# Designing a nanobody against a bacterial DUF1353 domain-containing protein

Target sequence: MNGLRGFNNSVKVEWLQGREMRLLEDVTYTDAAGVEWTAHAGDVIDGASIPRLFWRFIGCPFVGEYRNASVIHDVYCQRKAFLRPSKTVHQVFYDAMIFEGCPRWKAKLMHNAVKLFGPRW

Starting nanobody: QVQLQESGGGLVQAGGSLRLSCAASGSISNIQANGWYRQAPGKQRELVAAIFSSGGPAYANSVKGRFTISRDNAANTVYLQMNSLKPEDTAVYYCNVKIETDDGSLKDYWGQGTQVTVSS

A model of the two together, with the target as the first chain:
């Protein structure tokens, strides 16, 4: 069983048009409960899962602070999987931000931002 | 179970000011956030200002420095002060309230909208 919390790889992307980027390699985040969250090579991400009003706290998604957390969040917000509901995806965003060293106040603010103003399914 | 009534819209010259109000009534508990959205003809509705029950405001870049969202908890009313208005601000403005229900799910309530028209 993988009990190690964290990211197994760094985020590697190629730029497409506008804000779109394509992942070059898989990236897996293991959360505090041991659950794995994987963005796959070939996935296209654009940062839309985080409302732009809140980008000033973390920078532009995927180039700013906590970009690894942002990549996982964007991929799962696009998938909208039944067994990975939005409430859980947004909580994992918080968890991953804390792991990456985000101050608790900022991580909580960003969690509320995506929970309240981000995608829901 | 929650009704929202917007007021304060109207016609104003560029550079002018308006103050929108959104009064909430009904079974009001556990409000998580308030938002002001706007929708211009032929465009998608966009969030322009938000305020959390436990936090400060956030603004779209297009209105930052000109618009101020505020909340009067005793009156259950949210305001949007709009200064230095531009013709590009012309839209129907909607207030939104996000309430967490007993089962932990989130419900949105919307006002009917108030027209803001900024003439050049």
């Amino acid at each position: 069983m993988n009990g190690l919390r964290g990211f197994n790889n760094s985020v590697k992307v190629e730029w497409l048009q506008g804000r779109e980027m394509r992942l070059l390699e898989d990236v897996t985040y293991t959360d505090a409960a041991g659950v794995e969250w994987t963005a796959h090579a070939g996935d296209v991400i654009d940062g839309a899962s985080i409302p732009r009003l809140f980008w000033r706290f973390i920078g532009c998604p995927f180039v700013g602070e906590y970009r690894n957390a942002s990549v996982i969040h964007d991929v799962y917000c696009q998938r909208k999987a039944f067994l990975r509901p939005s409430k859980t995806v947004h909580q994992v965003f918080y968890d991953a931000m804390i792991f990456e060293g985000c101050p608790r106040w900022k991580a909580k603010l960003m969690h509320n931002a995506v929970k309240l103003f981000g995608p829901r399914w | 179970q929650v009704q929202l009534q917007e007021s304060g819209g109207g016609l104003v010259q560029a550079g002018g000011s308006l103050r929108l109000s959104c009064a909430a009534s009904g079974s009001i508990s556990n409000i998580q956030a308030n938002g002001w959205y706007r929708q211009a003809p032929g465009k998608q509705r966009e969030l322009v200002a938000a305020i959390f029950s436990s936090g400060g405001p956030a603004y779209a870049n297009s209105v930052k420095g000109r618009f101020t969202i505020s909340r009067d908890n005793a009156a259950n009313t949210v305001y949007l002060q709009m200064n230095s208005l531009k013709p590009e601000d012309t839209a129907v403005y909607y207030c939104n309230v996000k309430i967490e229900t007993d089962d932990g799910s989130l419900k949105d309530y919307w006002g009917q909208g108030t027209q803001v028209t900024v003439s050049s």

The site is a mostly helical, hydrophobic surface of the target, formed by Leu53 and Phe54 together with Asn112, Ala113, Leu116 and Phe117. The target's Arg56 and, in a loop, Arg120 add positive charge. Residues are numbered sequentially along each chain, with no antibody numbering scheme.

In the starting nanobody, Phe52 of CDR2 lies against the target's Phe54, Asn112, Ala113, Leu116 and Phe117. The binder's Gln32 and Ala33 in CDR1, Leu47 in the framework, and Ala50 and Ala58 in CDR2 also rest on this surface, while framework Lys64 sits near the like-charged target Arg56. From CDR3, Lys98 hydrogen-bonds to the backbone of target Leu116, and Leu106 and Asp108 meet target Arg120.

All structures here are computational predictions, and every outcome is calculated from the modelled interface rather than measured. Each trial makes a substitution in the incumbent, the best design so far, and is compared with it.

## Trial 1: L106I

L106I, in CDR3, is predicted to be beneficial. The binder's Leu106 lies against target Leu116 and Arg120, and isoleucine keeps those contacts while also reaching target Lys115. A salt bridge appears between binder Glu100 and the same lysine.

Isoleucine has leucine's size and hydrophobicity but branches closer to the backbone. That shape may fit better against the aliphatic stems of lysine and arginine, and may settle CDR3 where Glu100 can find its partner. The L106I design becomes the incumbent.

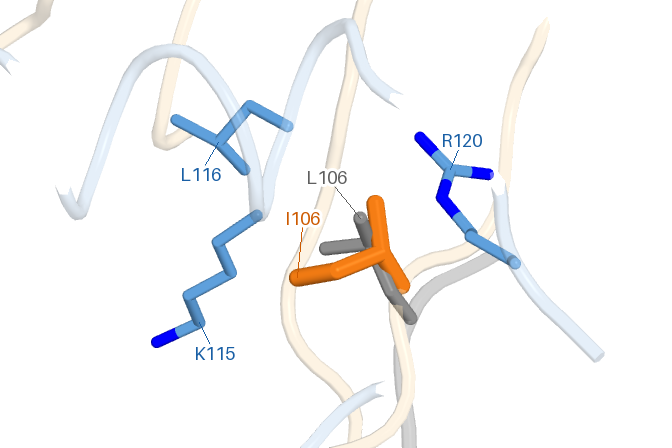
L106I beside target Lys115, Leu116 and Arg120, with the old side chain in gray, the new one in orange and the target's residues in blue. Throughout, dashed lines are the polar contacts of just the one model drawn; a bond that most other predictions lack is treated as absent in the text.

## Trial 2: P57T

Replacing Pro57 in CDR2 with threonine is predicted to be neutral. Neither side chain makes a lasting contact with the target. Exchanging proline's ring for a small polar group frees the backbone somewhat, but the interface appears indifferent to this. The incumbent keeps Pro57.

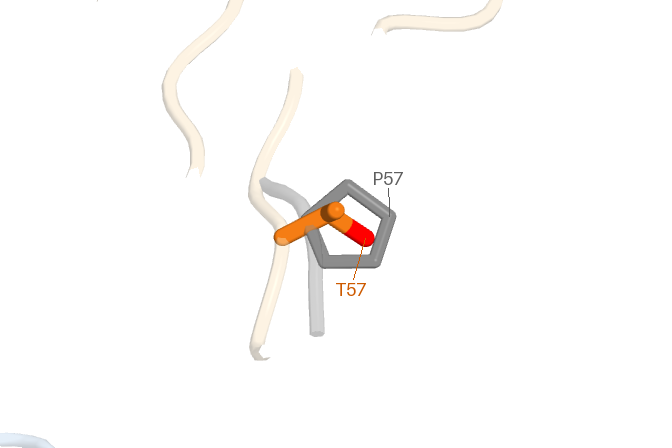
P57T, with no target residue near enough to be drawn.

## Trial 3: F52Y

The CDR2 substitution F52Y is predicted to be strongly deleterious. Tyrosine still meets target Phe54, Asn112 and Leu116, but gives up the contacts that phenylalanine makes with Ala113 and Phe117.

The only chemical difference is a hydroxyl at the tip of the ring. In a largely nonpolar hollow, that group needs both room and a hydrogen-bond partner, and it probably keeps the ring from seating fully. Phe52 stays.

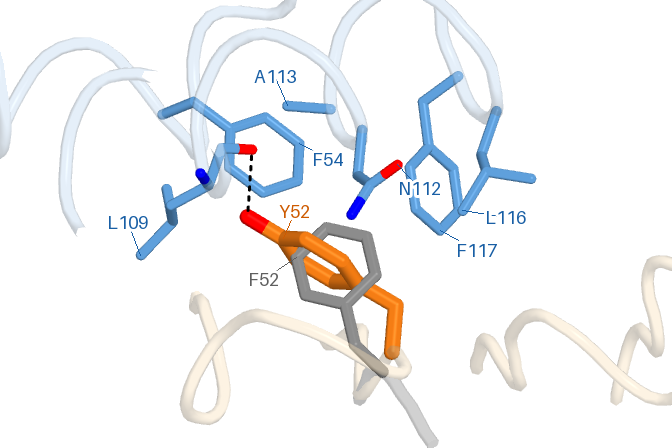
F52Y among target Phe54, Leu109, Asn112, Ala113, Leu116 and Phe117.

## Trial 4: F52V

Valine at the same position, F52V, is predicted to be deleterious. The shorter side chain touches target Phe54 and Phe117 but no longer reaches Asn112, Ala113 or Leu116. A new hydrogen bond from binder Ser54 to target Asn112 does not make up the difference.

Hydrophobicity alone seems insufficient here. Taken with the tyrosine result, this suggests a hollow that needs the full span of an aromatic ring without a polar tip. The incumbent is unchanged.

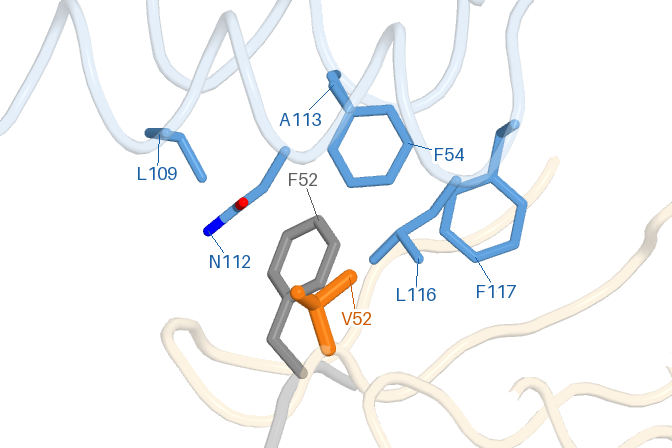
F52V with target Phe54, Leu109, Asn112, Ala113, Leu116 and Phe117 around it.

## Trial 5: A50S

A deleterious effect is predicted for A50S in CDR2. Serine lies against target Phe117 just as alanine does, and the backbone of binder Ile106 even gains a hydrogen bond to target Arg120.

The contacts alone therefore do not explain the result. Serine is slightly larger and more polar than alanine, and its hydroxyl may be poorly accommodated against an aromatic ring. Ala50 is retained.

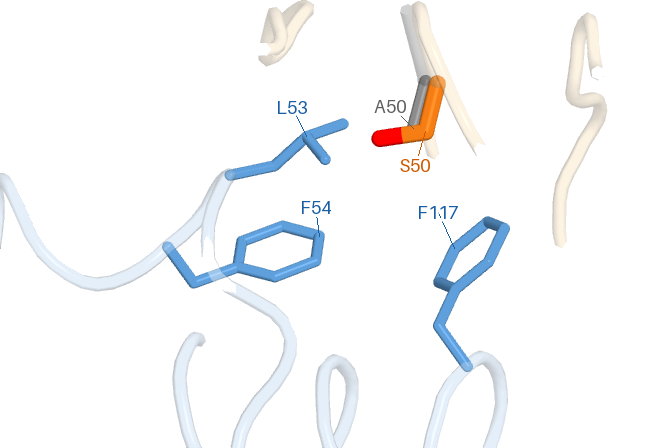
A50S near target Leu53, Phe54 and Phe117.

## Trial 6: A58G

A58G, also in CDR2, is predicted to be deleterious. The methyl group of Ala58 rests on target Leu53 and Phe54, whereas glycine only grazes them. Elsewhere, binder Phe52 picks up target Leu109 and the Ile106 backbone hydrogen-bonds to target Arg120.

The lost methyl apparently matters more than these gains. Removing it probably leaves a gap over the hydrophobic surface, and glycine may also loosen the local backbone. The incumbent keeps Ala58.

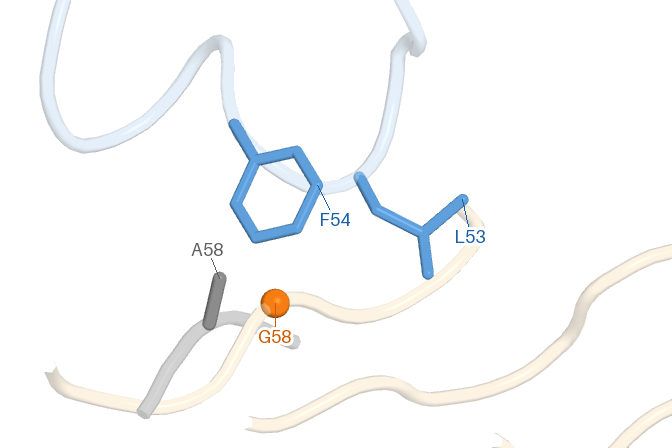
A58G opposite target Leu53 and Phe54.

## Trial 7: D108M

For D108M in CDR3, the predicted effect is strongly deleterious. The binder's Asp108 forms a salt bridge with target Arg120, which uncharged methionine cannot reproduce.

The variant cannot be placed on the target with confidence, so there is no dependable picture of what methionine touches. Loss of the charge pair is a plausible cause, though the structural explanation remains uncertain. Asp108 stays.

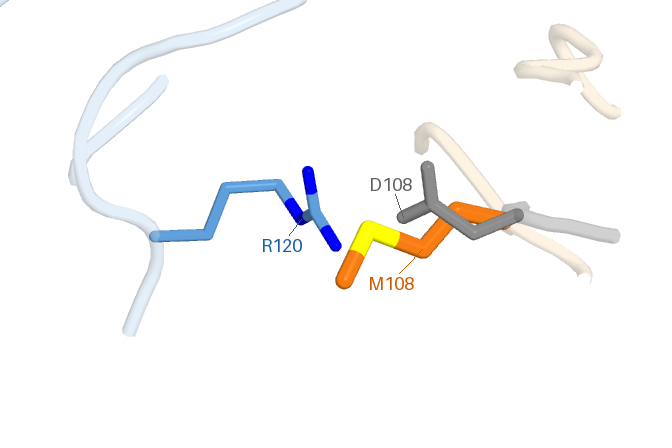
D108M with target Arg120.

## Trial 8: A50I

The CDR2 substitution A50I is predicted to be deleterious. Isoleucine keeps alanine's contact with target Phe117, but the nanobody shifts on the target. Binder Ala33 loses Phe117, and binder Phe52 loses both Ala113 and Phe117 while gaining Leu109.

The larger side chain seems to act as a wedge, holding its neighbors off the surface they previously covered. A hydrophobic partner does not guarantee room for more hydrophobic bulk. The incumbent stands.

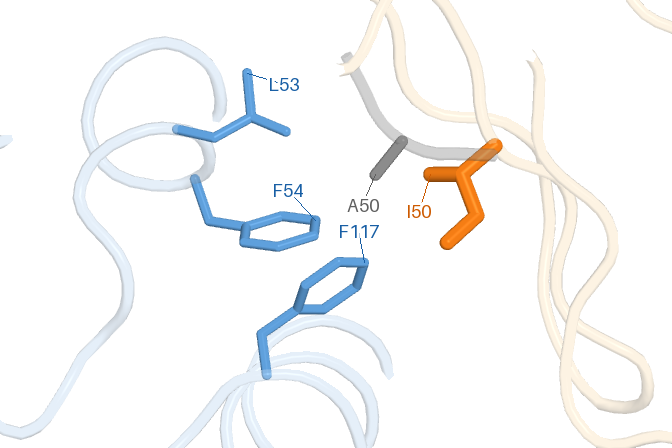
A50I beside target Leu53, Phe54 and Phe117.

## Trial 9: K107A

Trimming Lys107 in CDR3 to alanine, K107A, is predicted to be neutral. Although it lies between binder Ile106 and Asp108, which both engage the target, neither lysine nor alanine has a stable contact here. Its length and charge appear to contribute little to the interface, and the substitution is not carried forward.

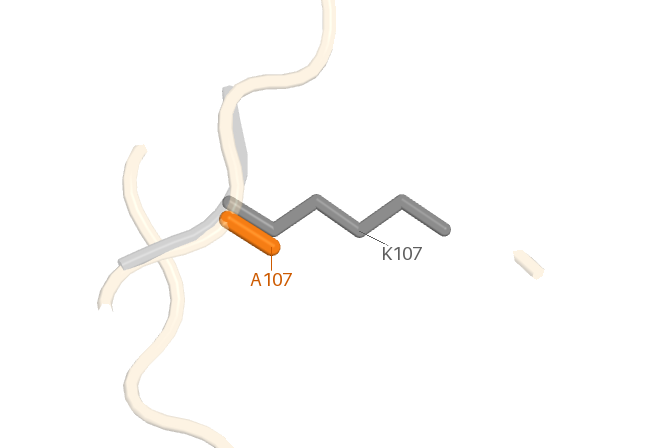
K107A, with no target residue within drawing distance.

## Trial 10: S54K

S54K in CDR2 is predicted to be deleterious. The binder's Ser54 brushes target Asn112, and lysine forms no persistent contact in its place.

So small a lost contact hardly accounts for the outcome. One possibility is that a long, positive side chain is unwelcome near a site already bearing positive charge, although no specific repulsion is seen. Ser54 remains.

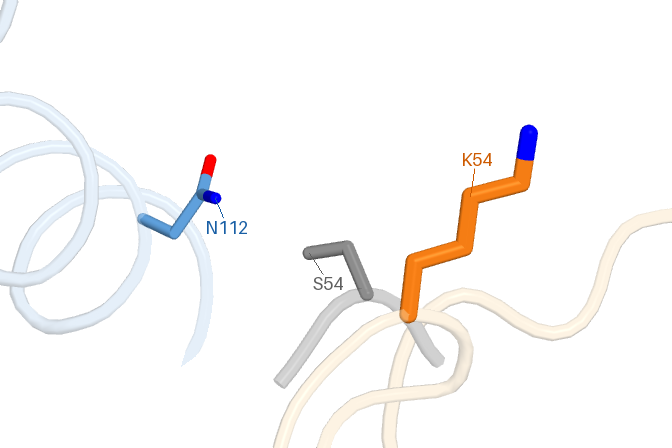
S54K next to target Asn112.

## Trial 11: D108S

With D108S in CDR3, the prediction is deleterious. The salt bridge to target Arg120 gives way to a glancing contact, and binder Lys98 loses its hydrogen bond to the backbone of target Leu116.

Serine is polar, but it lacks aspartate's charge and reach. Because Lys98 lies near the like-charged Arg120, the aspartate may also help these positive groups tolerate each other. The incumbent keeps Asp108.

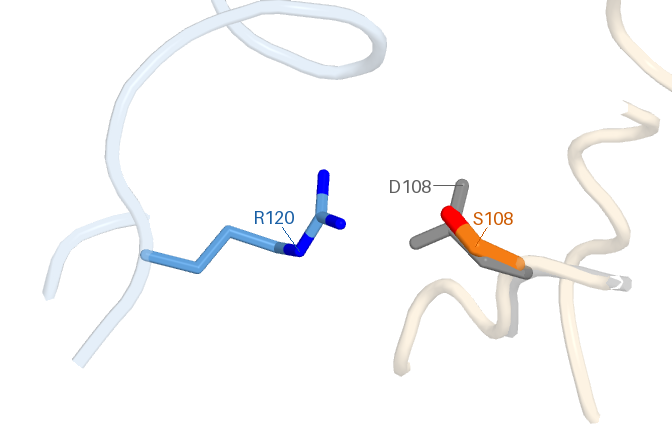
D108S facing target Arg120.

## Trial 12: A50V

A50V in CDR2 is predicted to be strongly deleterious. Valine still meets target Phe117, but the surrounding packing deteriorates: binder Ala33 loses Phe117, Phe52 loses Ala113, and Ala58 loses Leu53.

New polar contacts do not rescue it. Binder Gln32 hydrogen-bonds to target Lys115, the backbone of binder Ser54 hydrogen-bonds to target Lys108, and binder Glu100 pairs with target Lys87. Serine, isoleucine and valine are all larger than alanine, which suggests a tight space at position 50. Size alone does not explain why valine fares worse than isoleucine. Ala50 stays.

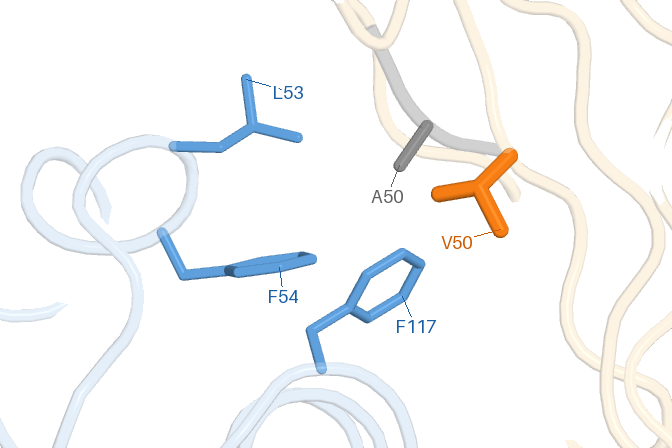
A50V alongside target Leu53, Phe54 and Phe117.

## Trial 13: G56V

The CDR2 substitution G56V is predicted to be beneficial. The binder's Gly56 has no regular contact with the target, while valine lightly touches target Phe57 and Leu109. Binder Phe52 adds Leu109 to its partners without giving up any others.

Valine probably extends the hydrophobic interface at an edge where there is room, and it may steady CDR2 by restricting the backbone. The Phe52 contact with Leu109 is unlikely to be the whole reason, since it also appears with A58G and A50I. Here it comes with the existing packing intact. The design carrying L106I/G56V becomes the incumbent.

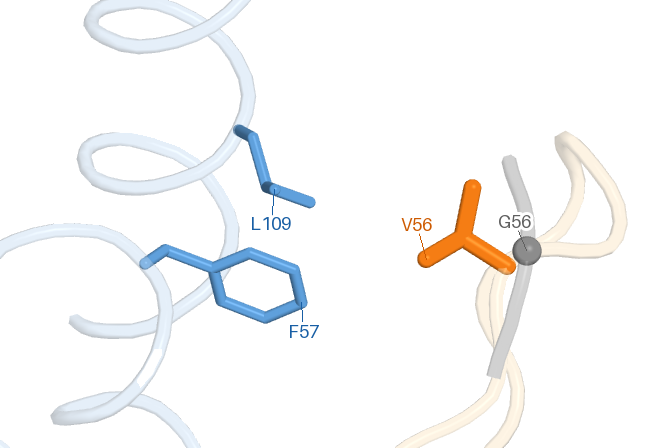
G56V near target Phe57 and Leu109.

## Trial 14: E100W

A deleterious outcome is predicted for E100W in CDR3. Glutamate forms a salt bridge with target Lys115, whereas tryptophan simply lies against that lysine. Binder Ile106 also loses its contact with Lys115.

An aromatic ring can be a good neighbor for lysine, but here it seems a poor exchange for an opposite charge, and its bulk may draw the lysine away from Ile106. Glu100 is retained.

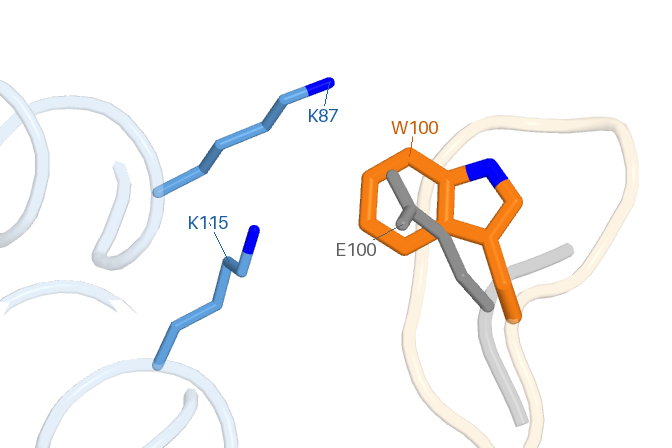
E100W with target Lys87 and Lys115.

## Trial 15: G104N

G104N in CDR3 is predicted to be neutral. Glycine and asparagine both only skim target Lys87, so the added amide finds no firm partner. A hydrogen bond appears between the backbone of binder Pro57 and target Arg56, without an evident net benefit. The incumbent keeps Gly104.

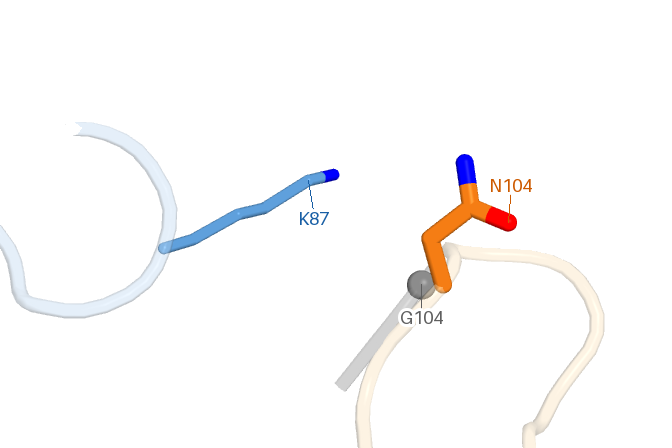
G104N near target Lys87.

## Trial 16: D108M

D108M, now made in the L106I/G56V incumbent, is predicted to be deleterious. Methionine makes only marginal contact with target Arg120 in place of the salt bridge. Binder Lys98 loses its hydrogen bond to the target Leu116 backbone, and Ile106 loses target Lys115.

Lys98 does move away from the like charge of Arg120, and the binder Pro57 backbone gains a hydrogen bond to target Arg56, but neither compensates. The pattern suggests that CDR3 sits less securely without its acidic anchor. Asp108 stays.

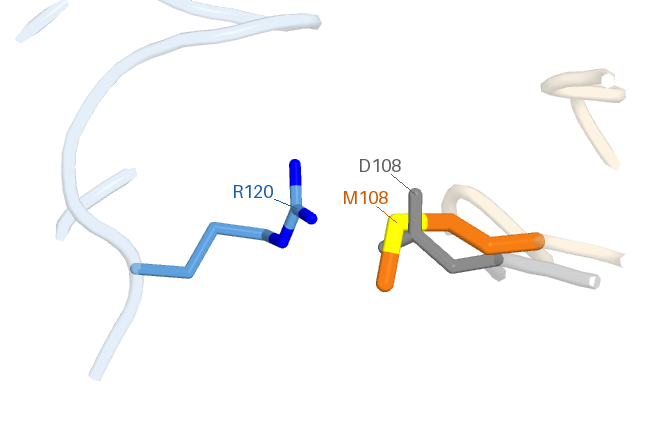
D108M beside target Arg120.

## Trial 17: D108T

Threonine at this CDR3 position, D108T, is predicted to be deleterious. It scarcely reaches target Arg120, so the salt bridge is lost while the other contacts hold.

Methionine, serine and threonine differ in size and polarity, yet all lack a negative charge. The missing salt bridge is the simplest explanation they share, and the incumbent is unchanged.

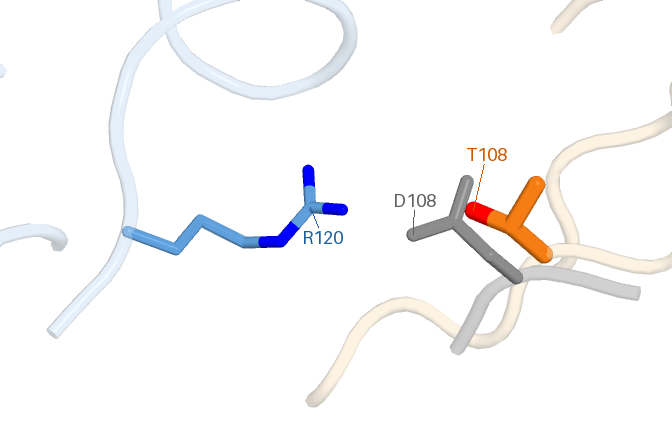
D108T opposite target Arg120.

## The final design

The best design overall carries L106I/G56V. It is predicted to be far better than the starting nanobody, with moderate confidence in the modelled interface.

Final nanobody: QVQLQESGGGLVQAGGSLRLSCAASGSISNIQANGWYRQAPGKQRELVAAIFSSGVPAYANSVKGRFTISRDNAANTVYLQMNSLKPEDTAVYYCNVKIETDDGSIKDYWGQGTQVTVSS

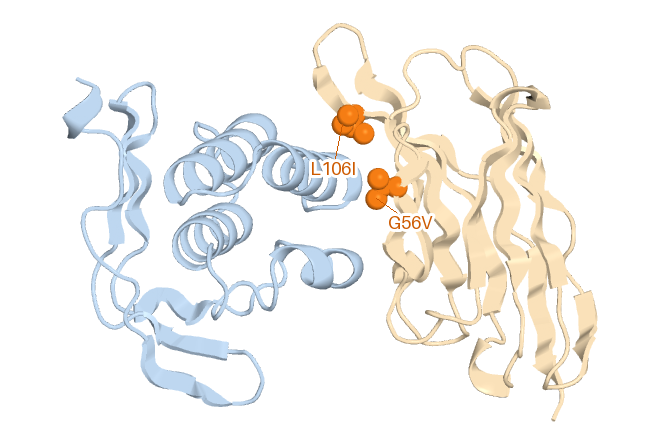
The whole final complex, with the target in pale blue, the binder in pale orange and the side chains changed by L106I/G56V as orange spheres.

## What this target wants from a binder

The predictions favor a closely fitted hydrophobic center. Phenylalanine at binder position 52 spans the hollow between target Phe54 and the helical surface from Leu109 to Phe117. Alanine suits position 50, against target Phe117, and position 58, over target Leu53 and Phe54. Binder Gln32, Ala33, Leu47 and Lys98 also contribute contacts, though no trial tests them.

At the edges, the predictions favor branched hydrophobic side chains: valine at binder position 56, near target Phe57 and Leu109, and isoleucine at 106, against target Lys115, Leu116 and Arg120. The target's positive rim calls for acidic partners, with binder Glu100 facing Lys115 and Asp108 facing Arg120. Binder positions 57, 104 and 107 tolerate the substitutions tried.

The predictions disfavor a polar tip or a shorter side chain at binder position 52, anything larger than alanine at 50, glycine at 58, lysine at 54, and uncharged replacements for either acid. New contacts appear most useful when they leave the central packing and the salt bridges in place.